The target is molybdopterin-guanine dinucleotide biosynthesis protein from Eubacteriales.

Target sequence: MEDKLIYLPQMLLIGSSGRNSGKTTLAASLIRHWKDKFPITALKITTIEEKDGKCPRGGRGCGVCTNIKENFELIEEKTSDSNKDTSLLLAAGAERVYWLKVLKTHIKEGIEYFLTEIPENNLIICESNSLRNIVRPGVFIMLKNTQNSNIKKSASEVMDKADFIVEGDFRDNIDKVTEEINHYFPPEHIEN

Starting minibinder sequence: NKEERNQLIDAFDDFASNILKIAEEKAKRKGKLSDEERDRIIKLLANPARTYAKAIEEADRRQ

Backbone model:
Amino acid sequence: MEDKLIYLPQMLLIGSSGRNSGKTTLAASLIRHWKDKFPITALKITTIEEKDGKCPRGGRGCGVCTNIKENFELIEEKTSDSNKDTSLLLAAGAERVYWLKVLKTHIKEGIEYFLTEIPENNLIICESNSLRNIVRPGVFIMLKNTQNSNIKKSASEVMDKADFIVEGDFRDNIDKVTEEINHYFPPEHIEN
Amino acid sequence: NKEERNQLIDAFDDFASNILKIAEEKAKRKGKLSDEERDRIIKLLANPARTYAKAIEEADRRQ
Repeated sequence: MEDKLIYLPQMLLIGSSGRNSGKTTLAASLIRHWKDKFPITALKITTIEEKDGKCPRGGRGCGVCTNIKENFELIEEKTSDSNKDTSLLLAAGAERVYWLKVLKTHIKEGIEYFLTEIPENNLIICESNSLRNIVRPGVFIMLKNTQNSNIKKSASEVMDKADFIVEGDFRDNIDKVTEEINHYFPPEHIEN
Repeated sequence: NKEERNQLIDAFDDFASNILKIAEEKAKRKGKLSDEERDRIIKLLANPARTYAKAIEEADRRQ
């Protein structure tokens, strides 16, 4: 499967083992740390599980699942004054922020479309587990902030591919974690 | 490793084909891609080509 991946050395990918694991908190901290040195595009992916290749609520474009009229929808976040995850990333200083709503079976198509919409020289900070099955990022960070064995299936599938694992409740130490990531994976090494 | 090299070439071909298909669909909807959109597509294909080329070289060394 590594032989079919889209190679994106400019991407820092953040996965998590559980819900509310702080992916957006870490992404925002990294954006604040790097925004004055590098233009950053942030991407949040919402993956919709479907039955037989269709949305369970009546096919393509169901409003609750994704408003998908085909297999994905890419939305650029334009506001920074709300509590939505994408608004927080924009407020942190990302040059552009996108939300990709996508059927699980079509993540590859969604990411390919996203790449055609963004400046090619931007550092990409993306929050997803499932995307690791489609791309080989420059850095893959996994957040394990629960002590419970209830690890999401999407995280367990890609855990062994993490370049760096953040364990425990890092929110109280967000600045330290951000500095560690900057030390080991500095963005200056983005391929020309 | 010849098989690994060929698989990487095939992966790049698939990526490039999909990107060009997306560009064609955008052009059909808009009548023409803007100069900025065209340049973006060209650069999007050029940068991964270098990345895959490096991976292909590394695969050849792993023999």

Every structure here is predicted, and every binding outcome is inferred from those predictions rather than measured.

Trial 1 makes Q7->N in the binder's first helix, where the glutamine rests against target D3. When this substitution is modeled, the complex is stabilized, and the variant becomes the current lead. N7 hydrogen-bonds to target D3 and also touches target K4. The shorter side chain probably holds its amide at a better distance from the aspartate.

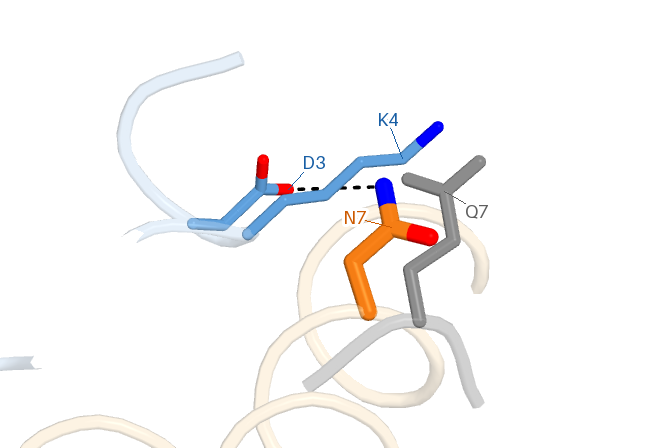
Q7->N beside target D3 and K4, with the old side chain gray, the new one orange and target residues blue. The close-ups each come from a single predicted structure, whose polar contacts are dashed; the text follows the consensus of the predictions, so the two can differ.

Trial 2 makes E25->K + A53->S, one in each helix, at positions with no lasting target contact. In this binder, the pair is predicted to boost binding, and both substitutions are carried forward. Neither new residue engages the target, although binder L8 regains a contact with target Y7. The contacts do not clearly explain the gain, and neither substitution can be credited alone.

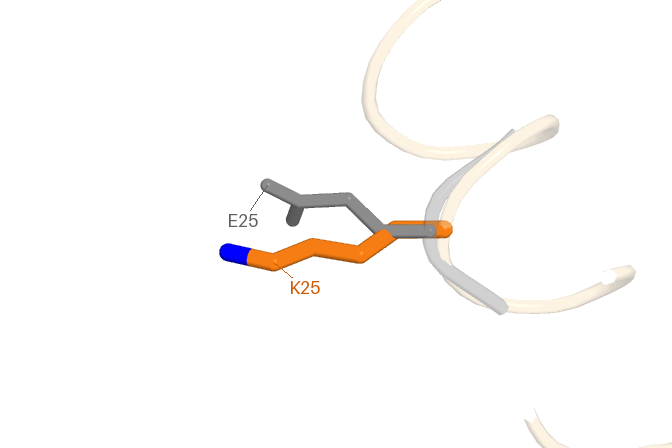
E25->K, with no target residue near enough to draw.

Trial 3 makes K26->N in the first helix. The lysine lies against target Y113, hydrogen-bonds to T116 and forms a salt bridge with E117. Predicted affinity falls far below that of the current lead. N26 keeps none of these contacts, and binder I41 also leaves target T116. A short, polar side chain probably offers too little hydrocarbon to cover this part of the target helix.

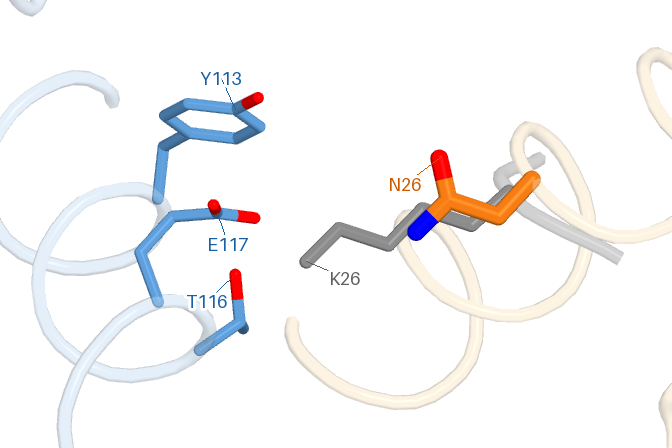
K26->N with target Y113, T116 and E117.

Trial 4 makes T51->I in the second helix, where the threonine sits against target Y7 and P9. The modeled complex is destabilized, so T51 stays. I51 touches the same residues, while binder K43 loses its salt bridge to target E120 and binder L8 slips off target Y7. The local contacts do not explain the decline.

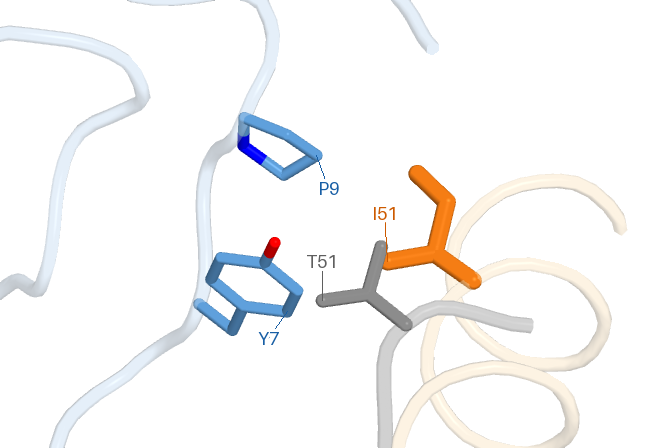
T51->I with target Y7 and P9.

Trial 5 makes N7->Y + Y52->F. Binder N7 hydrogen-bonds to target D3, while binder Y52 leans on target Y7 and hydrogen-bonds to the target backbone at L5 and Y7. The pair is predicted to reduce binding sharply and is dropped. The variant cannot be placed reliably on the target, so its contacts are unknown. Phenylalanine lacks the hydroxyl suited to those backbone bonds, and tyrosine may be too bulky at binder position 7; either could be responsible.

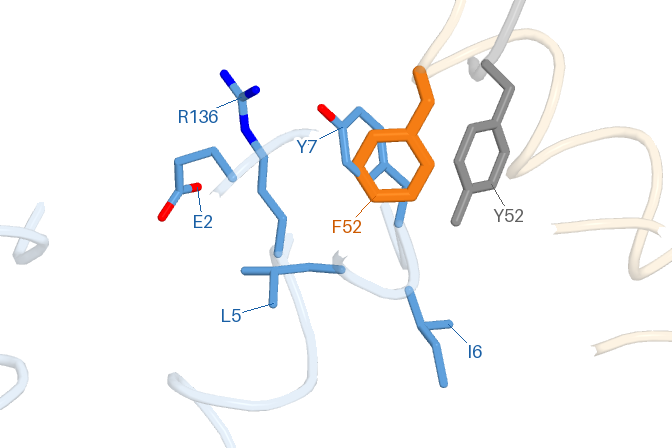
Y52->F, laid onto the earlier design's pose, with target E2, L5, I6, Y7 and R136.

Trial 6 makes P48->Q in the second helix, where the proline only grazes target Y7. Predicted affinity improves greatly, and this variant becomes the current lead. Q48 hydrogen-bonds to the backbone of target Y7, on a strand that binder Y52 already engages. The gain plausibly comes from this added bond, and perhaps from removing a proline, which cannot donate the backbone hydrogen bond that a helix normally uses.

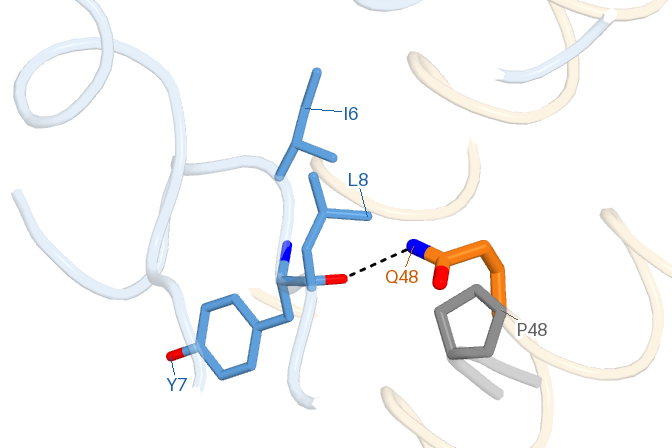
P48->Q with target I6, Y7 and L8.

Trial 7 makes T51->I + A55->L. Both original residues touch target Y7, and T51 also meets target P9. When the pair is modeled, the stability of the complex is essentially unaffected, and the current lead stands. The larger side chains keep the same partners. T51->I was unfavorable alone, so either L55 or the newly present Q48 may offset it.

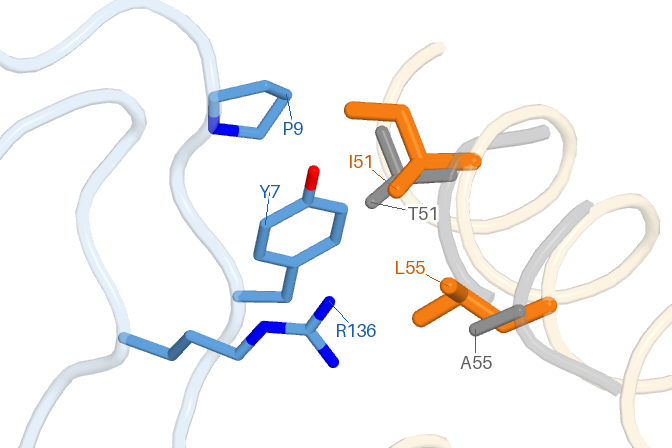
T51->I + A55->L with target Y7, P9 and R136.

Trial 8 makes N47->E in the second helix, where the asparagine brushes target N121 and N192. The substitution makes little difference to predicted binding and is not kept. E47 skims target Q10, E120 and N121, apparently too loosely for its charge to matter.

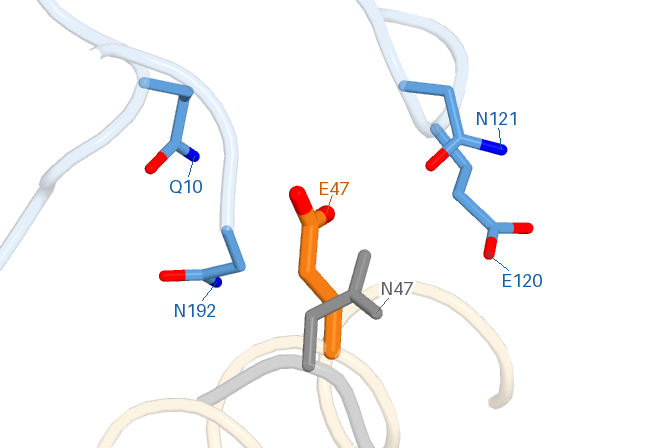
N47->E with target Q10, E120, N121 and N192.

Trial 9 makes E3->K near the binder's N-terminus, where the glutamate has only a glancing contact with target D3. Predicted affinity stays about level with the current lead, which keeps E3. The lysine is just as loosely engaged, which probably explains why reversing the charge near an aspartate brings no benefit.

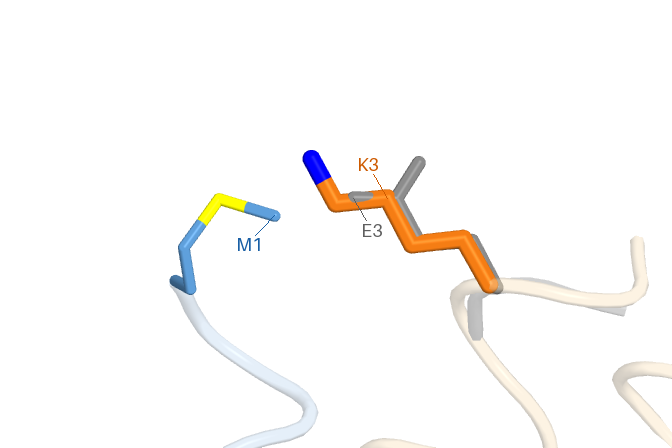
E3->K with target M1.

Trial 10 makes L8->A + I41->T. L8 in the first helix touches target D3 and Y7, and I41 in the second touches target T116. The modeled complex is destabilized, and the pair is dropped. A8 hardly reaches target Y7, T41 has no lasting contact, and binder E4 and N7 lose their close fit against target D3. Lost nonpolar surface is a likely cause, though the two sites cannot be separated.

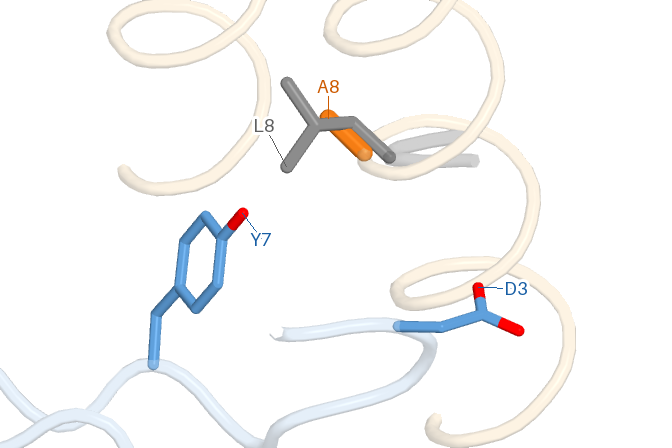
L8->A with target D3 and Y7.

Trial 11 makes K26->I + K54->R. K26 engages target Y113, T116 and E117, while K54 in the second helix forms a salt bridge with target E191. Together the substitutions leave predicted binding about the same, and neither is kept. I26 stays in faint contact with the lysine's partners, and R54 has no steady partner. Neither salt bridge therefore seems essential. Isoleucine may preserve some nonpolar cover that asparagine could not, although R54 and Q48 complicate that comparison.

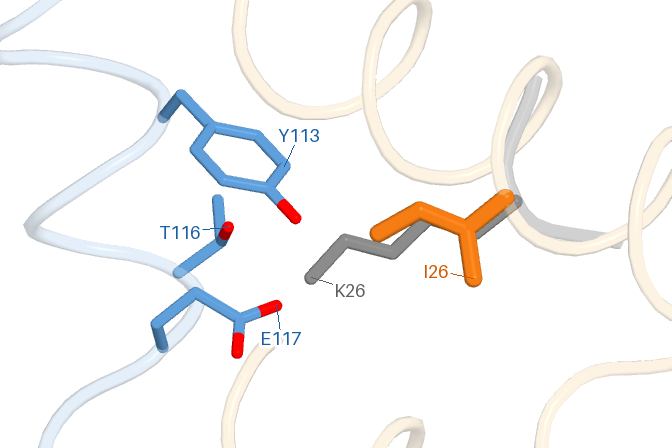
K26->I with target Y113, T116 and E117.

Trial 12 makes N7->E + L8->R. Binder N7 hydrogen-bonds to target D3 and touches K4, and binder L8 contacts target D3 and Y7. Predicted affinity is roughly retained, and the current lead is unchanged. E7 puts a negative charge beside target D3. R8 forms a salt bridge with that aspartate and a hydrogen bond with target Y7, but also approaches target R136. The new attractions and repulsions may cancel.

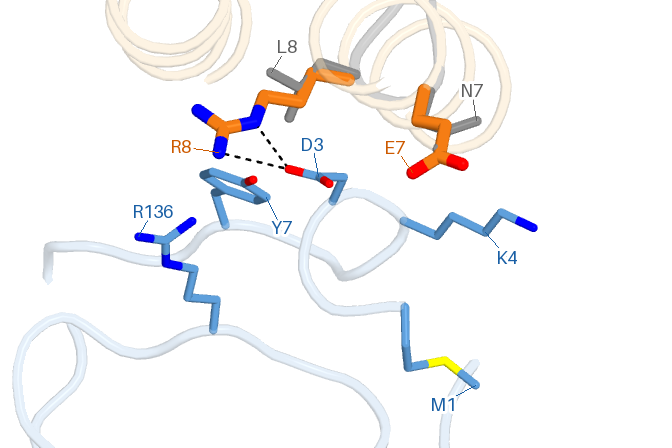
N7->E + L8->R with target M1, D3, K4, Y7 and R136.

Trial 13 makes F15->T + T51->R. F15 in the first helix nestles against target I6, E112 and L115, and T51 against target Y7 and P9. When the pair is modeled, the complex is about as stable as before, and the variant is set aside. T15 retains only slight contact, while R51 keeps the threonine's partners and adds target Q10. The arginine may compensate for the missing ring, or F15 may matter less than its contacts suggest.

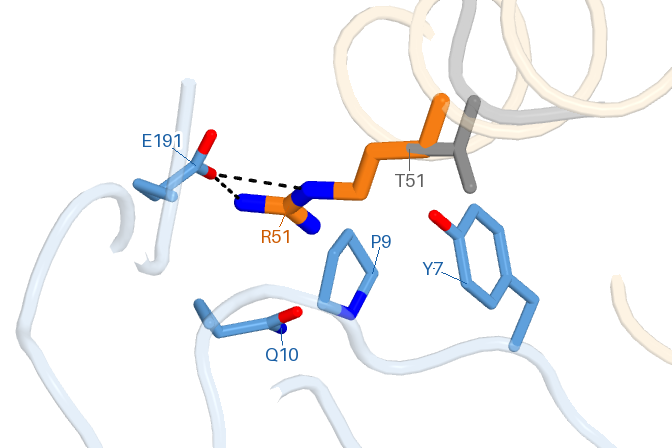
T51->R with target Y7, P9, Q10 and E191.

Trial 14 makes I22->R in the first helix, where the isoleucine fits against target E112, Y113 and T116. In this binder, the substitution is predicted to reduce binding, so I22 stays. R22 touches target F72 and Y113 and forms a salt bridge with E109, but leaves E112 and T116. Binder K26 and I41 also lose their hold on target T116. The new charge pair apparently cannot replace a compact hydrophobic fit.

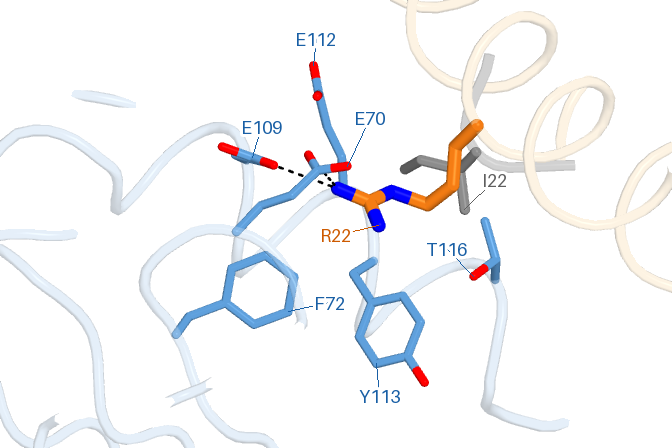
I22->R with target F72, E109, E112, Y113 and T116.

Trial 15 makes E4->R + K54->S. Binder E4 lies against target D3, and K54 pairs with target E191. Predicted affinity remains close to that of the current lead, and the pair is not adopted. R4 gains a salt bridge to target D3, but binder N7 loses its hydrogen bond there and S54 makes no lasting contact. The gain and the losses may balance.

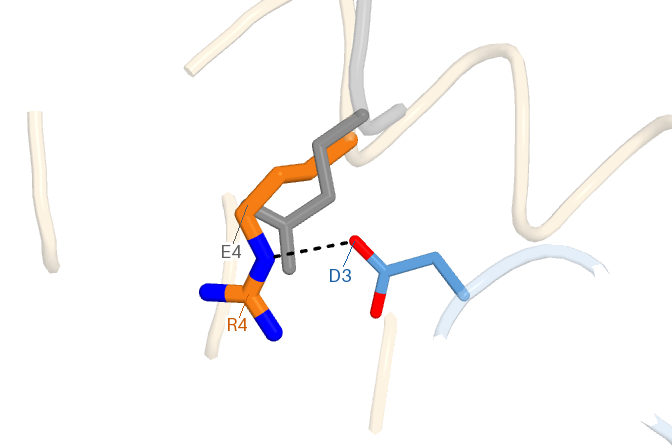
E4->R with target D3.

Trial 16 makes E4->K alone, replacing the same glutamate beside target D3. The modeled complex is essentially no more or less stable, so E4 stays. The lysine touches target D3 without forming a salt bridge, and binder N7 again loses its hydrogen bond. That loss may offset any benefit from the positive charge.

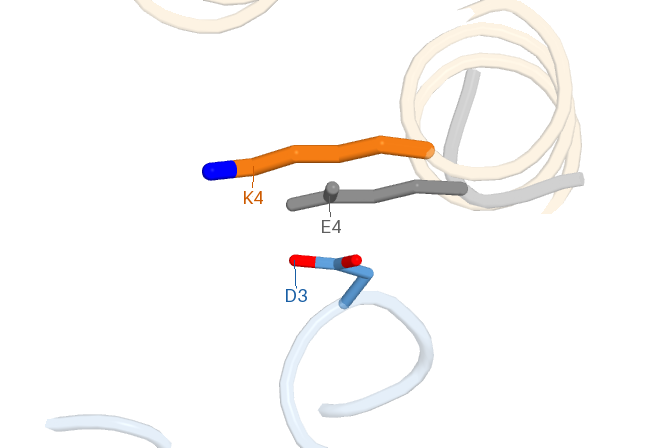
E4->K with target D3.

The best design overall is the one from trial 6, carrying Q7->N + E25->K + P48->Q + A53->S. It is predicted to bind far better than the starting design, and its interface is modeled with confidence.

Final sequence: NKEERNNLIDAFDDFASNILKIAEKKAKRKGKLSDEERDRIIKLLANQARTYSKAIEEADRRQ

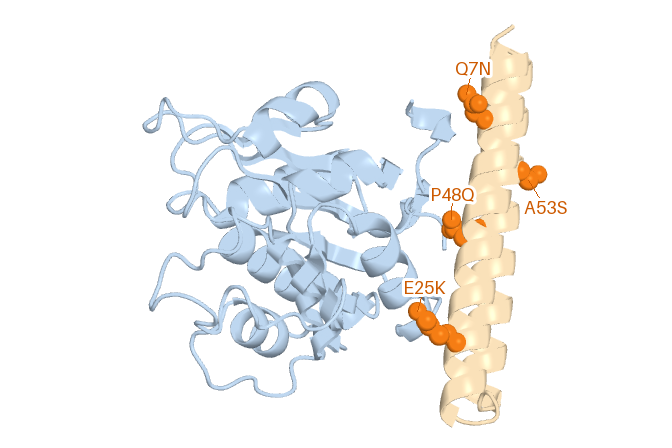
The final complex, with the target pale blue, the binder pale orange and the side chains that differ from the start as orange spheres.

The predictions favor a binder that hydrogen-bonds to the target strand around Y7 and covers the target helix around Y113 and T116. At the strand, glutamine in place of proline at binder position 48 gives the largest gain, and asparagine at position 7 suits nearby target D3. Binder Y52 is worth keeping for its backbone hydrogen bonds, although it was changed only in a pair. Larger hydrophobic residues at binder positions 51 and 55 bring no predicted advantage.

Against the target helix, the predictions favor compact, hydrophobic isoleucine at binder position 22 and lysine at 26, where isoleucine also appears tolerable. They disfavor arginine at 22, asparagine at 26, shrinking binder L8 and I41 together, and N7->Y + Y52->F. Charge changes at binder positions 3, 4 and 47 leave predicted binding about level, so an added charge at the rim is no reason to give up a close fit or an existing hydrogen bond.